Target: the FecR protein domain-containing protein from a marine sediment metagenome, possibly a single domain of the full protein.

Target sequence: MAQGEVTGTSTSAEALAADDRRGDVTFQMTDASQTIHFGFNTAAVVDEGLALRRVGDSFTVSRELAIGQINIIASGAGGQASYQTGAVLSVVTGPIVLPVS

Starting binder, a 79-residue minibinder: MEEVKRLIDRFIKELQEADKNLNPSLVKAAKDMLFQLVEMGDTKNAKGMLKSIYKQNPDASDKAEKTFLEIIKLLEELD

Predicted complex (target, then binder):
Amino acid sequence: MAQGEVTGTSTSAEALAADDRRGDVTFQMTDASQTIHFGFNTAAVVDEGLALRRVGDSFTVSRELAIGQINIIASGAGGQASYQTGAVLSVVTGPIVLPVS
Amino acid sequence: MEEVKRLIDRFIKELQEADKNLNPSLVKAAKDMLFQLVEMGDTKNAKGMLKSIYKQNPDASDKAEKTFLEIIKLLEELD
Repeated sequence: MAQGEVTGTSTSAEALAADDRRGDVTFQMTDASQTIHFGFNTAAVVDEGLALRRVGDSFTVSRELAIGQINIIASGAGGQASYQTGAVLSVVTGPIVLPVS
Repeated sequence: MEEVKRLIDRFIKELQEADKNLNPSLVKAAKDMLFQLVEMGDTKNAKGMLKSIYKQNPDASDKAEKTFLEIIKLLEELD
């Protein structure tokens, strides 16, 4: 399992490389100086895709969306999120959704 | 809420009608995420995800486009 931090800039940039062994990914906003927007196997575009807006905002995407290249963009310098990946472990056979509605 | 979810289901089916090569697992994951966002009241992220999906399907039919625009309108009224 991997974890780290990603930072948005004014142009779409790779946050995480494509990785077909990646499981679900949770992103949680840690710096809300800029709203950040994500592209899942597509360029990140402001106001398209999923976004994080306030510190503590989070979302989780399932493996099917998470295994491609994940791209990030912000309206300017700033905006950060931490991430936690679930590995596709031999003992887990489905997506892990946190939290569950 | 149920109307928005019904329209999302229709939109996804209309995309599948136009492109038989869409990965069924990916389609299900996208629809499940959209339903979750709508149930949470996260209308901004629901719109963002729909726009991304629509942009990634440039061969979408006129039916799919109409359904997409109707969903966007409803989500904007809830913002």

Every structure and every verdict on binding below was computed by structure prediction; none was measured.

### Candidate 1: positions 33, 37 and 45

Given glycine in place of Met33, phenylalanine in place of Leu37 and aspartate in place of Asn45, the variant was expected to fall far short of the starting design, the first reference, in binding the target. In that reference, Met33 and Leu37 on the binder's second helix both lay against the target's Leu50. Asn45, on the third helix, also touched Leu50 and hydrogen-bonded to the backbone of the target's Ala51 and to its Arg53. The variant could not be placed on the target with any confidence, so its new contacts are unknown. Glycine removes a nonpolar side chain, which may have contributed, but three substitutions came together and none can be singled out. The reference stood.

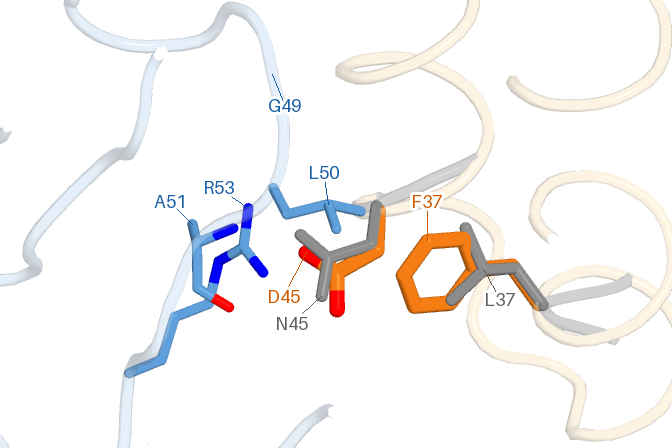
Aspartate in place of Asn45 and phenylalanine in place of Leu37, laid onto the reference's pose, with the old side chains gray, the new ones orange and the target's Gly49, Leu50, Ala51 and Arg53 blue. Here and below, any dashes link polar atoms that lie close in one sampled model; only those that persist from model to model count as bonds in the text.

### Candidate 2: position 37

On this prediction, histidine in place of Leu37 would make binding much weaker. The leucine, midway through the interface on helix 2, had rested on the target's Leu50, one nonpolar side chain against another. With histidine there, no reliable placement of the binder emerged, so there are no new contacts to compare. This was a lone substitution, so the predicted loss belongs to it. A likely reason is that histidine is polar and suits a leucine neighbor poorly. The reference was kept.

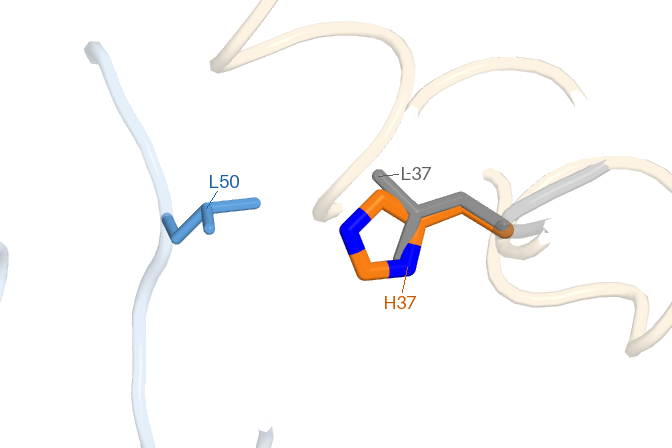
Histidine in place of Leu37, laid onto the reference's pose, with the target's Leu50.

### Candidate 3: position 30

Versus the reference, the variant with glutamine in place of Ala30 was predicted to bind better. Ala30, on helix 2, had no lasting contact with the target. The longer glutamine made only a marginal one, with the target's Leu65. Elsewhere, the binder's Met49 gained a backbone-to-backbone hydrogen bond with the target's Gly49. The added reach of glutamine may help at this edge, though so slight a contact does not fully account for the gain. This variant became the new reference.

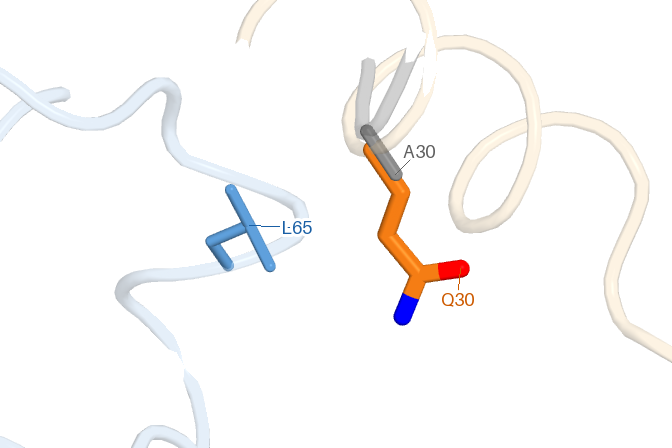
Glutamine in place of Ala30, with the target's Leu65.

### Candidate 4: positions 37 and 44

Given glutamine in place of Leu37 and histidine in place of Lys44, the variant was expected to fall short of the reference in binding the target. Both new side chains kept their predecessors' neighbors: residue 37 still lay against the target's Leu50, and residue 44, at the start of helix 3, against its Arg53. Met33 gained contact with Leu50, while Met49 lost its contact with the target's Leu65. Glutamine is a more polar partner for Leu50 than leucine, which may have cost something, but the two substitutions cannot be separated here. The reference did not change.

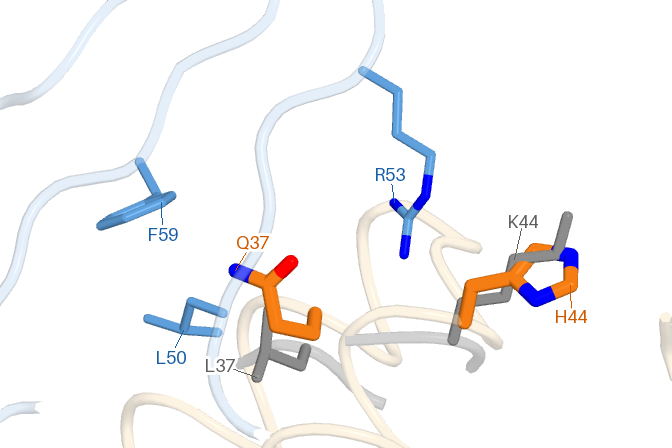
Glutamine in place of Leu37 and histidine in place of Lys44, with the target's Leu50, Arg53 and Phe59.

### Candidate 5: positions 55 and 68

On this prediction, arginine in place of Lys55 together with tyrosine in place of Phe68 would make binding stronger. Lys55, on helix 3, had formed a salt bridge with the target's Glu48. Arginine kept that bridge and added hydrogen bonds to the target's Thr42 and to the backbone of its Ala43. Residue 68, on helix 4, had no steady contact with the target before or after. The extra hydrogen bonds make arginine the likelier source of the gain, but the pair was never split. Both substitutions were carried forward in a new reference.

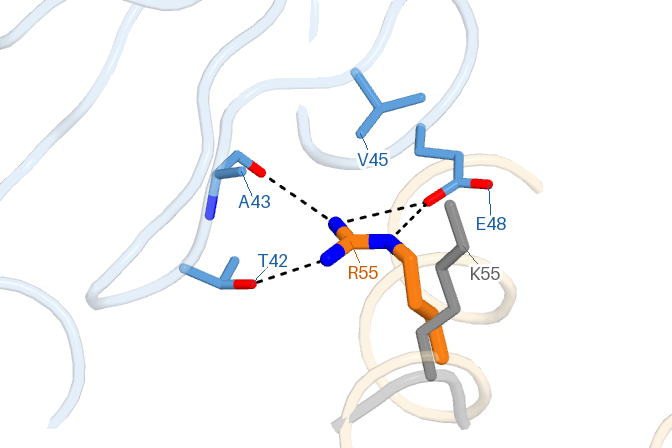
Arginine in place of Lys55, with the target's Thr42, Ala43, Val45 and Glu48.

### Candidate 6: positions 29 and 55

Versus the reference, the variant with tyrosine in place of Ala29 and proline in place of Arg55 was predicted to bind far worse. Ala29, on helix 2, had lain against the target's Glu64, and Arg55 had supplied the salt bridge to Glu48 and the hydrogen bonds just described. The prediction gave no dependable position for the variant on the target. Proline cannot carry arginine's charge and tends to disturb helices, so it may well have been harmful, but the part played by tyrosine remains unknown. The reference was retained.

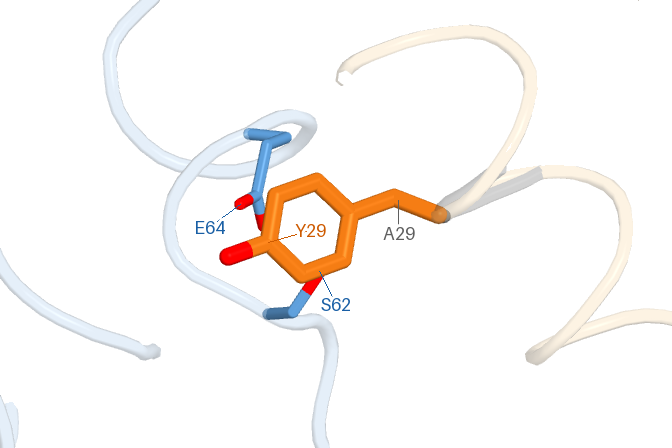
Tyrosine in place of Ala29, laid onto the reference's pose, with the target's Ser62 and Glu64.

### Candidate 7: position 33

Given phenylalanine in place of Met33, the variant was expected to fall short of the reference in binding the target. In the current reference, Met33 lay against the target's Val61. Phenylalanine held that contact and added one with Leu50. Yet Leu37 lost its own contact with Leu50, and Met49 lost its backbone hydrogen bond with Gly49. The bulkier ring may have claimed space at Leu50 at its neighbors' expense. The reference stayed in place.

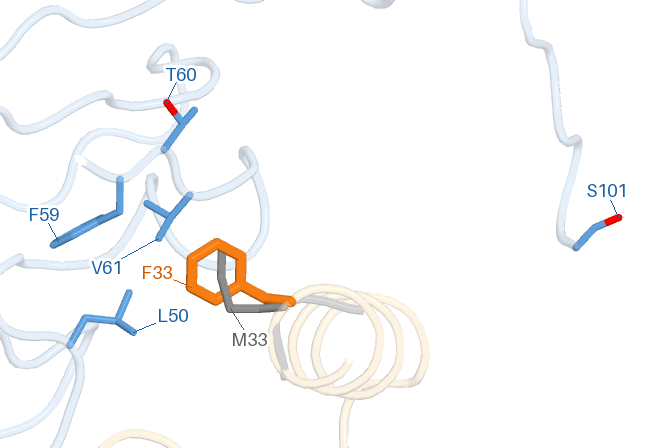
Phenylalanine in place of Met33, with the target's Leu50, Phe59, Thr60, Val61 and Ser101.

### Candidate 8: positions 33 and 44

On this prediction, isoleucine in place of Met33 with glutamate in place of Lys44 would make binding weaker. Isoleucine touched the target's Val61, as methionine had, and also its Leu65. Glutamate still lay against the target's Arg53. As with the previous candidate, Leu37 lost Leu50 and Met49 lost its backbone hydrogen bond with Gly49. An acid beside Arg53 looks favorable on charge alone, so the local contacts at residue 44 do not explain the result, and the pair leaves the cause open. The reference was unchanged.

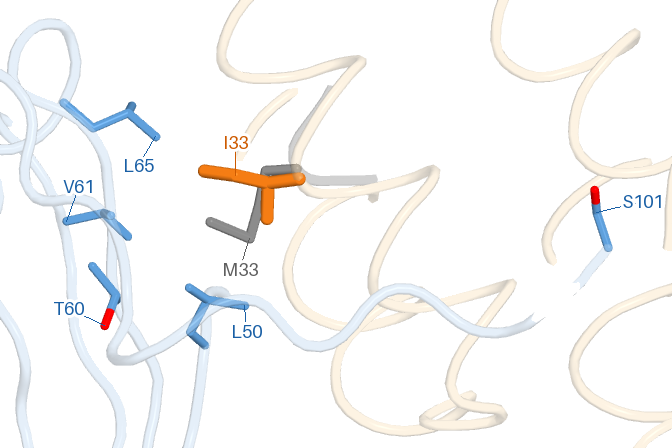
Isoleucine in place of Met33, from the variant that also carried glutamate at 44, with the target's Leu50, Thr60, Val61, Leu65 and Ser101.

### Candidate 9: position 33

Versus the reference, the variant with isoleucine alone in place of Met33 was predicted to bind about equally well. Isoleucine made only light contact with the target's Leu50, Thr60 and Leu65. Leu37 again lost Leu50, while Ser25, near the start of helix 2, picked up contact with Glu64. One nonpolar side chain of moderate size seems able to stand in for the other. Because isoleucine alone held level, the shortfall of the previous pair probably owed more to glutamate at 44. With no clear gain, the reference kept its methionine.

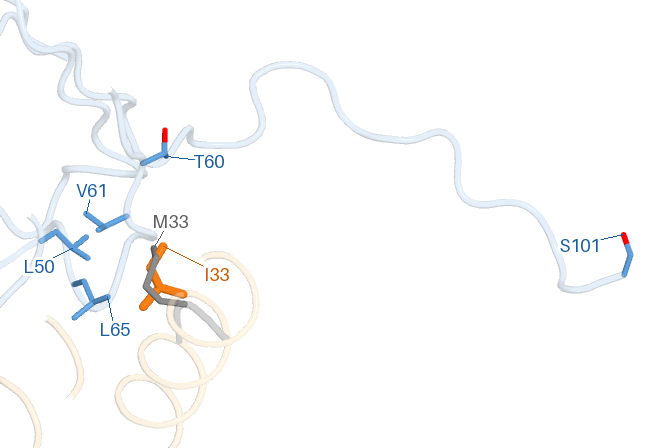
Isoleucine in place of Met33 as a lone substitution, with the target's Leu50, Thr60, Val61, Leu65 and Ser101.

### Candidate 10: position 37

Given phenylalanine in place of Leu37, the variant was expected to fall far short of the reference in binding the target. The new ring still lay against the target's Leu50, so the local contact survived. The losses came at Met49, which gave up both its backbone hydrogen bond with Gly49 and its contact with Leu65. Phenylalanine is nonpolar too, so polarity cannot be the problem; its greater bulk may be what disturbed the neighboring contacts. The reference held.

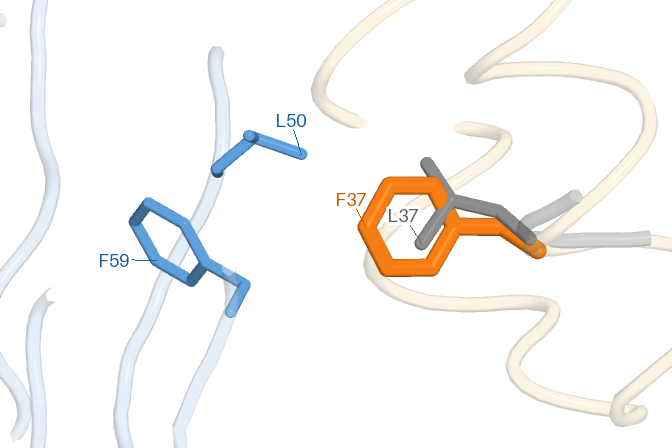
Phenylalanine in place of Leu37, with the target's Leu50 and Phe59.

### Candidate 11: position 51

On this prediction, arginine in place of Lys51 would make binding almost no different. Lys51, on helix 3, had lain against the target's Glu48. Arginine did the same and added a hydrogen bond to the backbone of the target's Asp47, while Ser52 gained contact with Glu48. Met49, however, lost its backbone hydrogen bond with Gly49 and its contact with Leu65. Gains and losses may roughly cancel, and either positive side chain suits this acidic stretch. The reference kept its lysine.

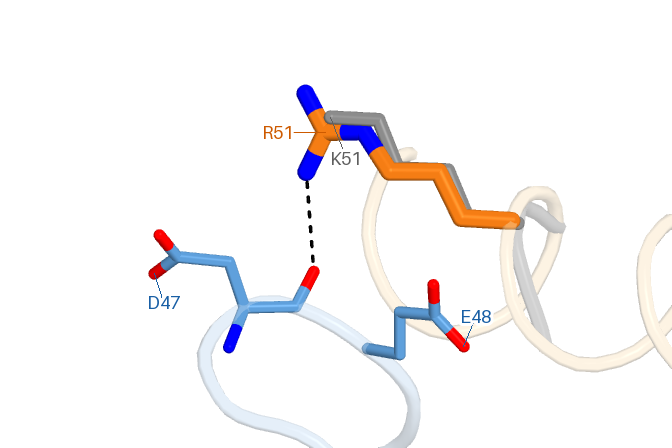
Arginine in place of Lys51, with the target's Asp47 and Glu48.

### Candidate 12: position 30

Versus the reference, the variant with phenylalanine in place of Gln30 was predicted to bind worse. Gln30 had only grazed the target's Leu65, whereas phenylalanine lay firmly against it, and Met33 gained contact with Leu65 as well. Met49 touched Gly49 but lost its backbone hydrogen bond there, along with its own contact with Leu65. The large ring may have displaced Met49 from Leu65, so a fuller local contact did not bring a better prediction. Glutamine remained in the reference.

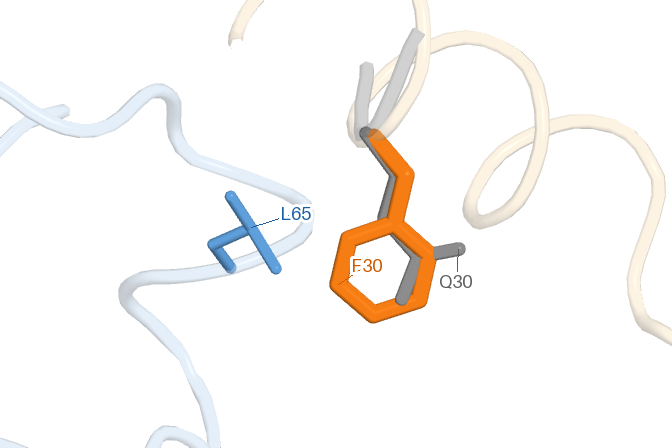
Phenylalanine in place of Gln30, with the target's Leu65.

### Candidate 13: position 30

Given glutamate in place of Gln30, the variant was expected to fall far short of the reference in binding the target. Glutamate is close to glutamine in size, and it made the same marginal contact with the target's Leu65. The contacts therefore do not explain the drop. What changed was the charge: a negative side chain gains nothing from a leucine, and the target's acidic Glu64 is next to Leu65 in sequence, so repulsion is a possible cause. The reference was not replaced.

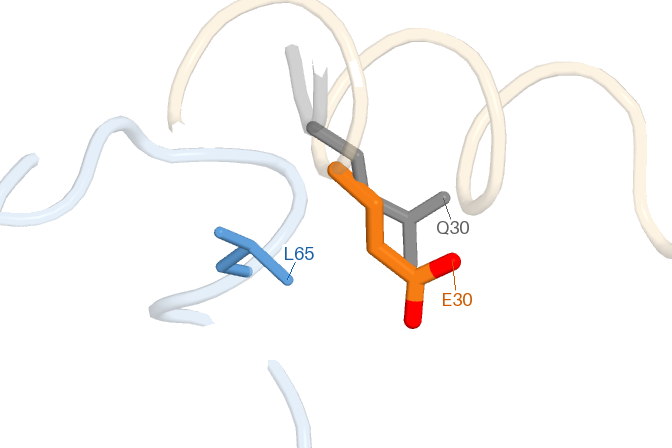
Glutamate in place of Gln30, with the target's Leu65.

### Candidate 14: position 52

On this prediction, methionine in place of Ser52 would make binding stronger. Ser52, on helix 3, had made only faint contact with the target's Thr42, Glu48 and Gly49. Methionine lay against Gly39, Phe40, Thr42 and Gly49, and the binder's Met49 gained contact with Phe40 and Gly49. Asn45 lost its hydrogen bond to Arg53, a loss the new contacts seem to have outweighed. A longer, nonpolar side chain probably suits the surface around Phe40 better than a short, polar one. This variant became the reference.

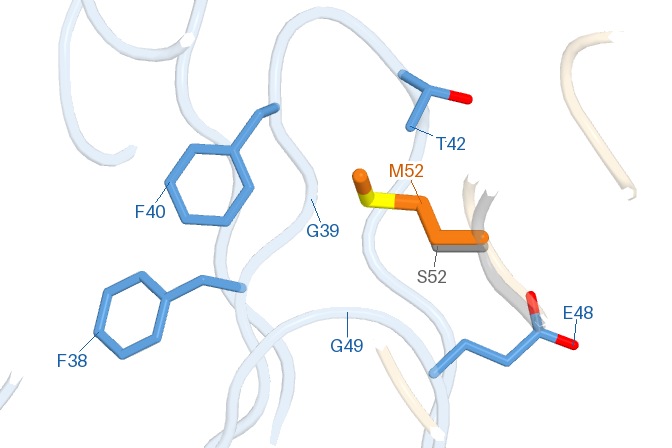
Methionine in place of Ser52, with the target's Phe38, Gly39, Phe40, Thr42, Glu48 and Gly49.

### Candidate 15: positions 33 and 50

Versus the reference, the variant with alanine in place of Met33 and valine in place of the binder's Leu50 was predicted to bind worse. Met33 had lain against the target's Leu50 and Val61; the much smaller alanine lost both and touched Ile96 instead. The binder's residue 50 had no steady contact with the target in either version. Arg55 gained contact with the target's Val45. The shortened side chain at 33 is a plausible cause, though valine's share is unknown. The reference stood.

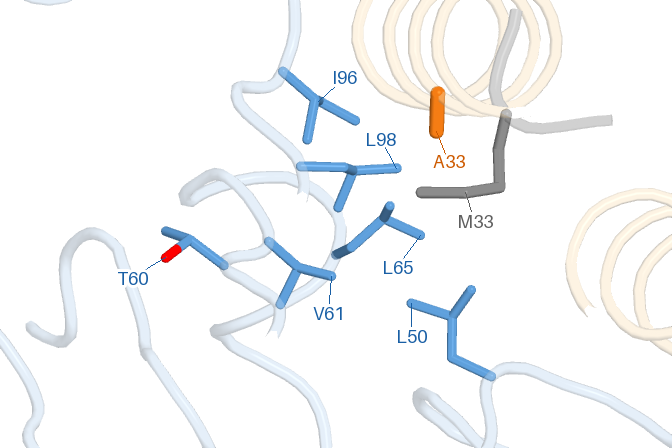
Alanine in place of Met33, with the target's Leu50, Thr60, Val61, Leu65, Ile96 and Leu98.

### Candidate 16: positions 1, 17 and 73

Given serine in place of Met1, glutamine in place of Glu17 and alanine in place of Lys73, the variant was expected to surpass the reference in binding the target. These residues sit in the opening loop, helix 1 and helix 4, and none had steady contact with the target before or after. The contacts offer no explanation, and the three effects cannot be told apart. All three substitutions passed into a new reference.

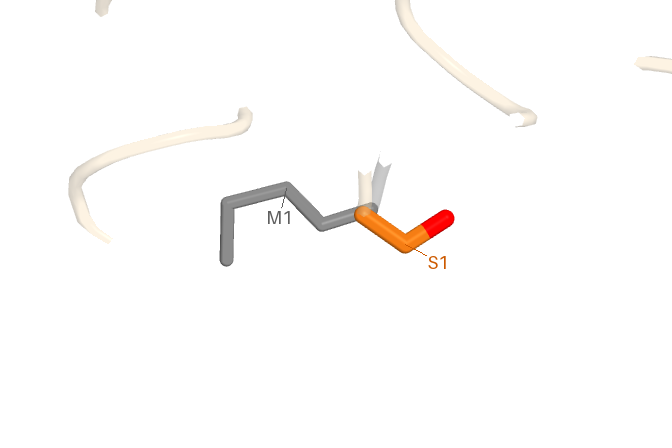
Serine in place of Met1, with no target residue close enough to be drawn.

### Candidate 17: position 48

On this prediction, asparagine in place of Gly48 would make binding weaker. Gly48, on helix 3, had shared a backbone-to-backbone hydrogen bond with the target's Gly49. Asparagine kept it and added contacts with Asp47 and Glu48; Met49 gained Leu65, and Met52 gained Glu48. More contacts thus accompanied a worse prediction. One possibility is that a side chain crowds a place where glycine has none. The reference kept its glycine.

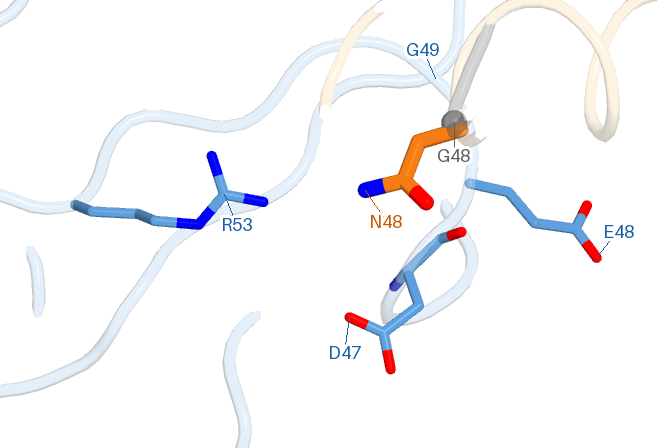
Asparagine in place of Gly48, with the target's Asp47, Glu48, Gly49 and Arg53.

### Candidate 18: positions 29, 45 and 52

Versus the reference, the variant with histidine in place of Ala29, tryptophan in place of Asn45 and phenylalanine in place of Met52 was predicted to bind far worse. Ala29 had touched the target's Glu64; Asn45 had touched its Leu50 and hydrogen-bonded to the backbone of Ala51; Met52 had covered Gly39, Phe40, Thr42 and Gly49. No trustworthy arrangement on the target was found for the variant. All three new side chains are larger, so crowding is possible, but the blame cannot be divided. The reference remained.

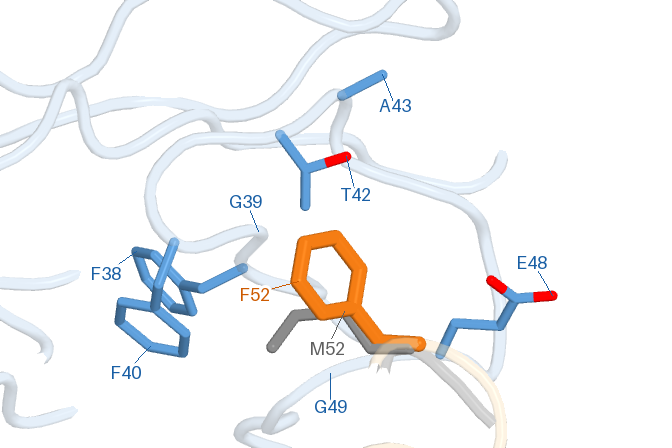
Phenylalanine in place of Met52, laid onto the reference's pose, with the target's Phe38, Gly39, Phe40, Thr42, Ala43, Glu48 and Gly49.

### The final design

The overall best was therefore candidate 16, which joined its own three substitutions to Gln30, Arg55, Tyr68 and Met52. It is predicted to bind far better than the starting design.

Final sequence: SEEVKRLIDRFIKELQQADKNLNPSLVKAQKDMLFQLVEMGDTKNAKGMLKMIYRQNPDASDKAEKTYLEIIALLEELD

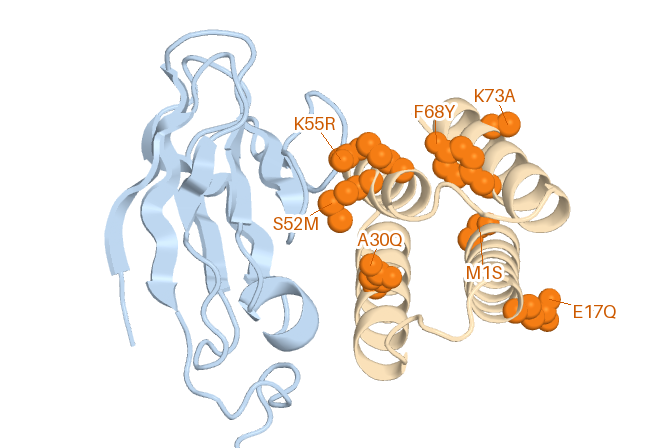
The whole final complex, with the target pale blue, the binder pale orange and the side chains that differ from the start shown as orange spheres.

### What this target wants from a binder

The predictions favor nonpolar side chains of moderate size on helix 2, facing the target's Leu50 and Val61. At 37, leucine was best: histidine and phenylalanine each did far worse alone, and glutamine did worse in a pair. At 33, methionine and isoleucine were about equal, phenylalanine was worse, and alanine was worse in a pair. At 30, uncharged, polar glutamine was favored over alanine, phenylalanine and especially glutamate.

On helix 3, they favor methionine at 52 over serine, against Phe40 and its surroundings, and positive side chains near the acidic Asp47 and Glu48: lysine or arginine at 51, and probably arginine at 55. Glycine is preferred at 48. Asn45 is worth keeping for its hydrogen bond to the backbone of Ala51, as is small Ala29 beside Glu64, though their replacements were tried only in combinations. Lysine at 44 also looks safest, with the same reservation.

The features to avoid are added negative charge at 30, polar side chains against Leu50, and extra bulk at 30, 33 or 37. A new contact is not enough in itself: several candidates gained one and were still predicted to bind worse, often as Met49 lost contacts of its own.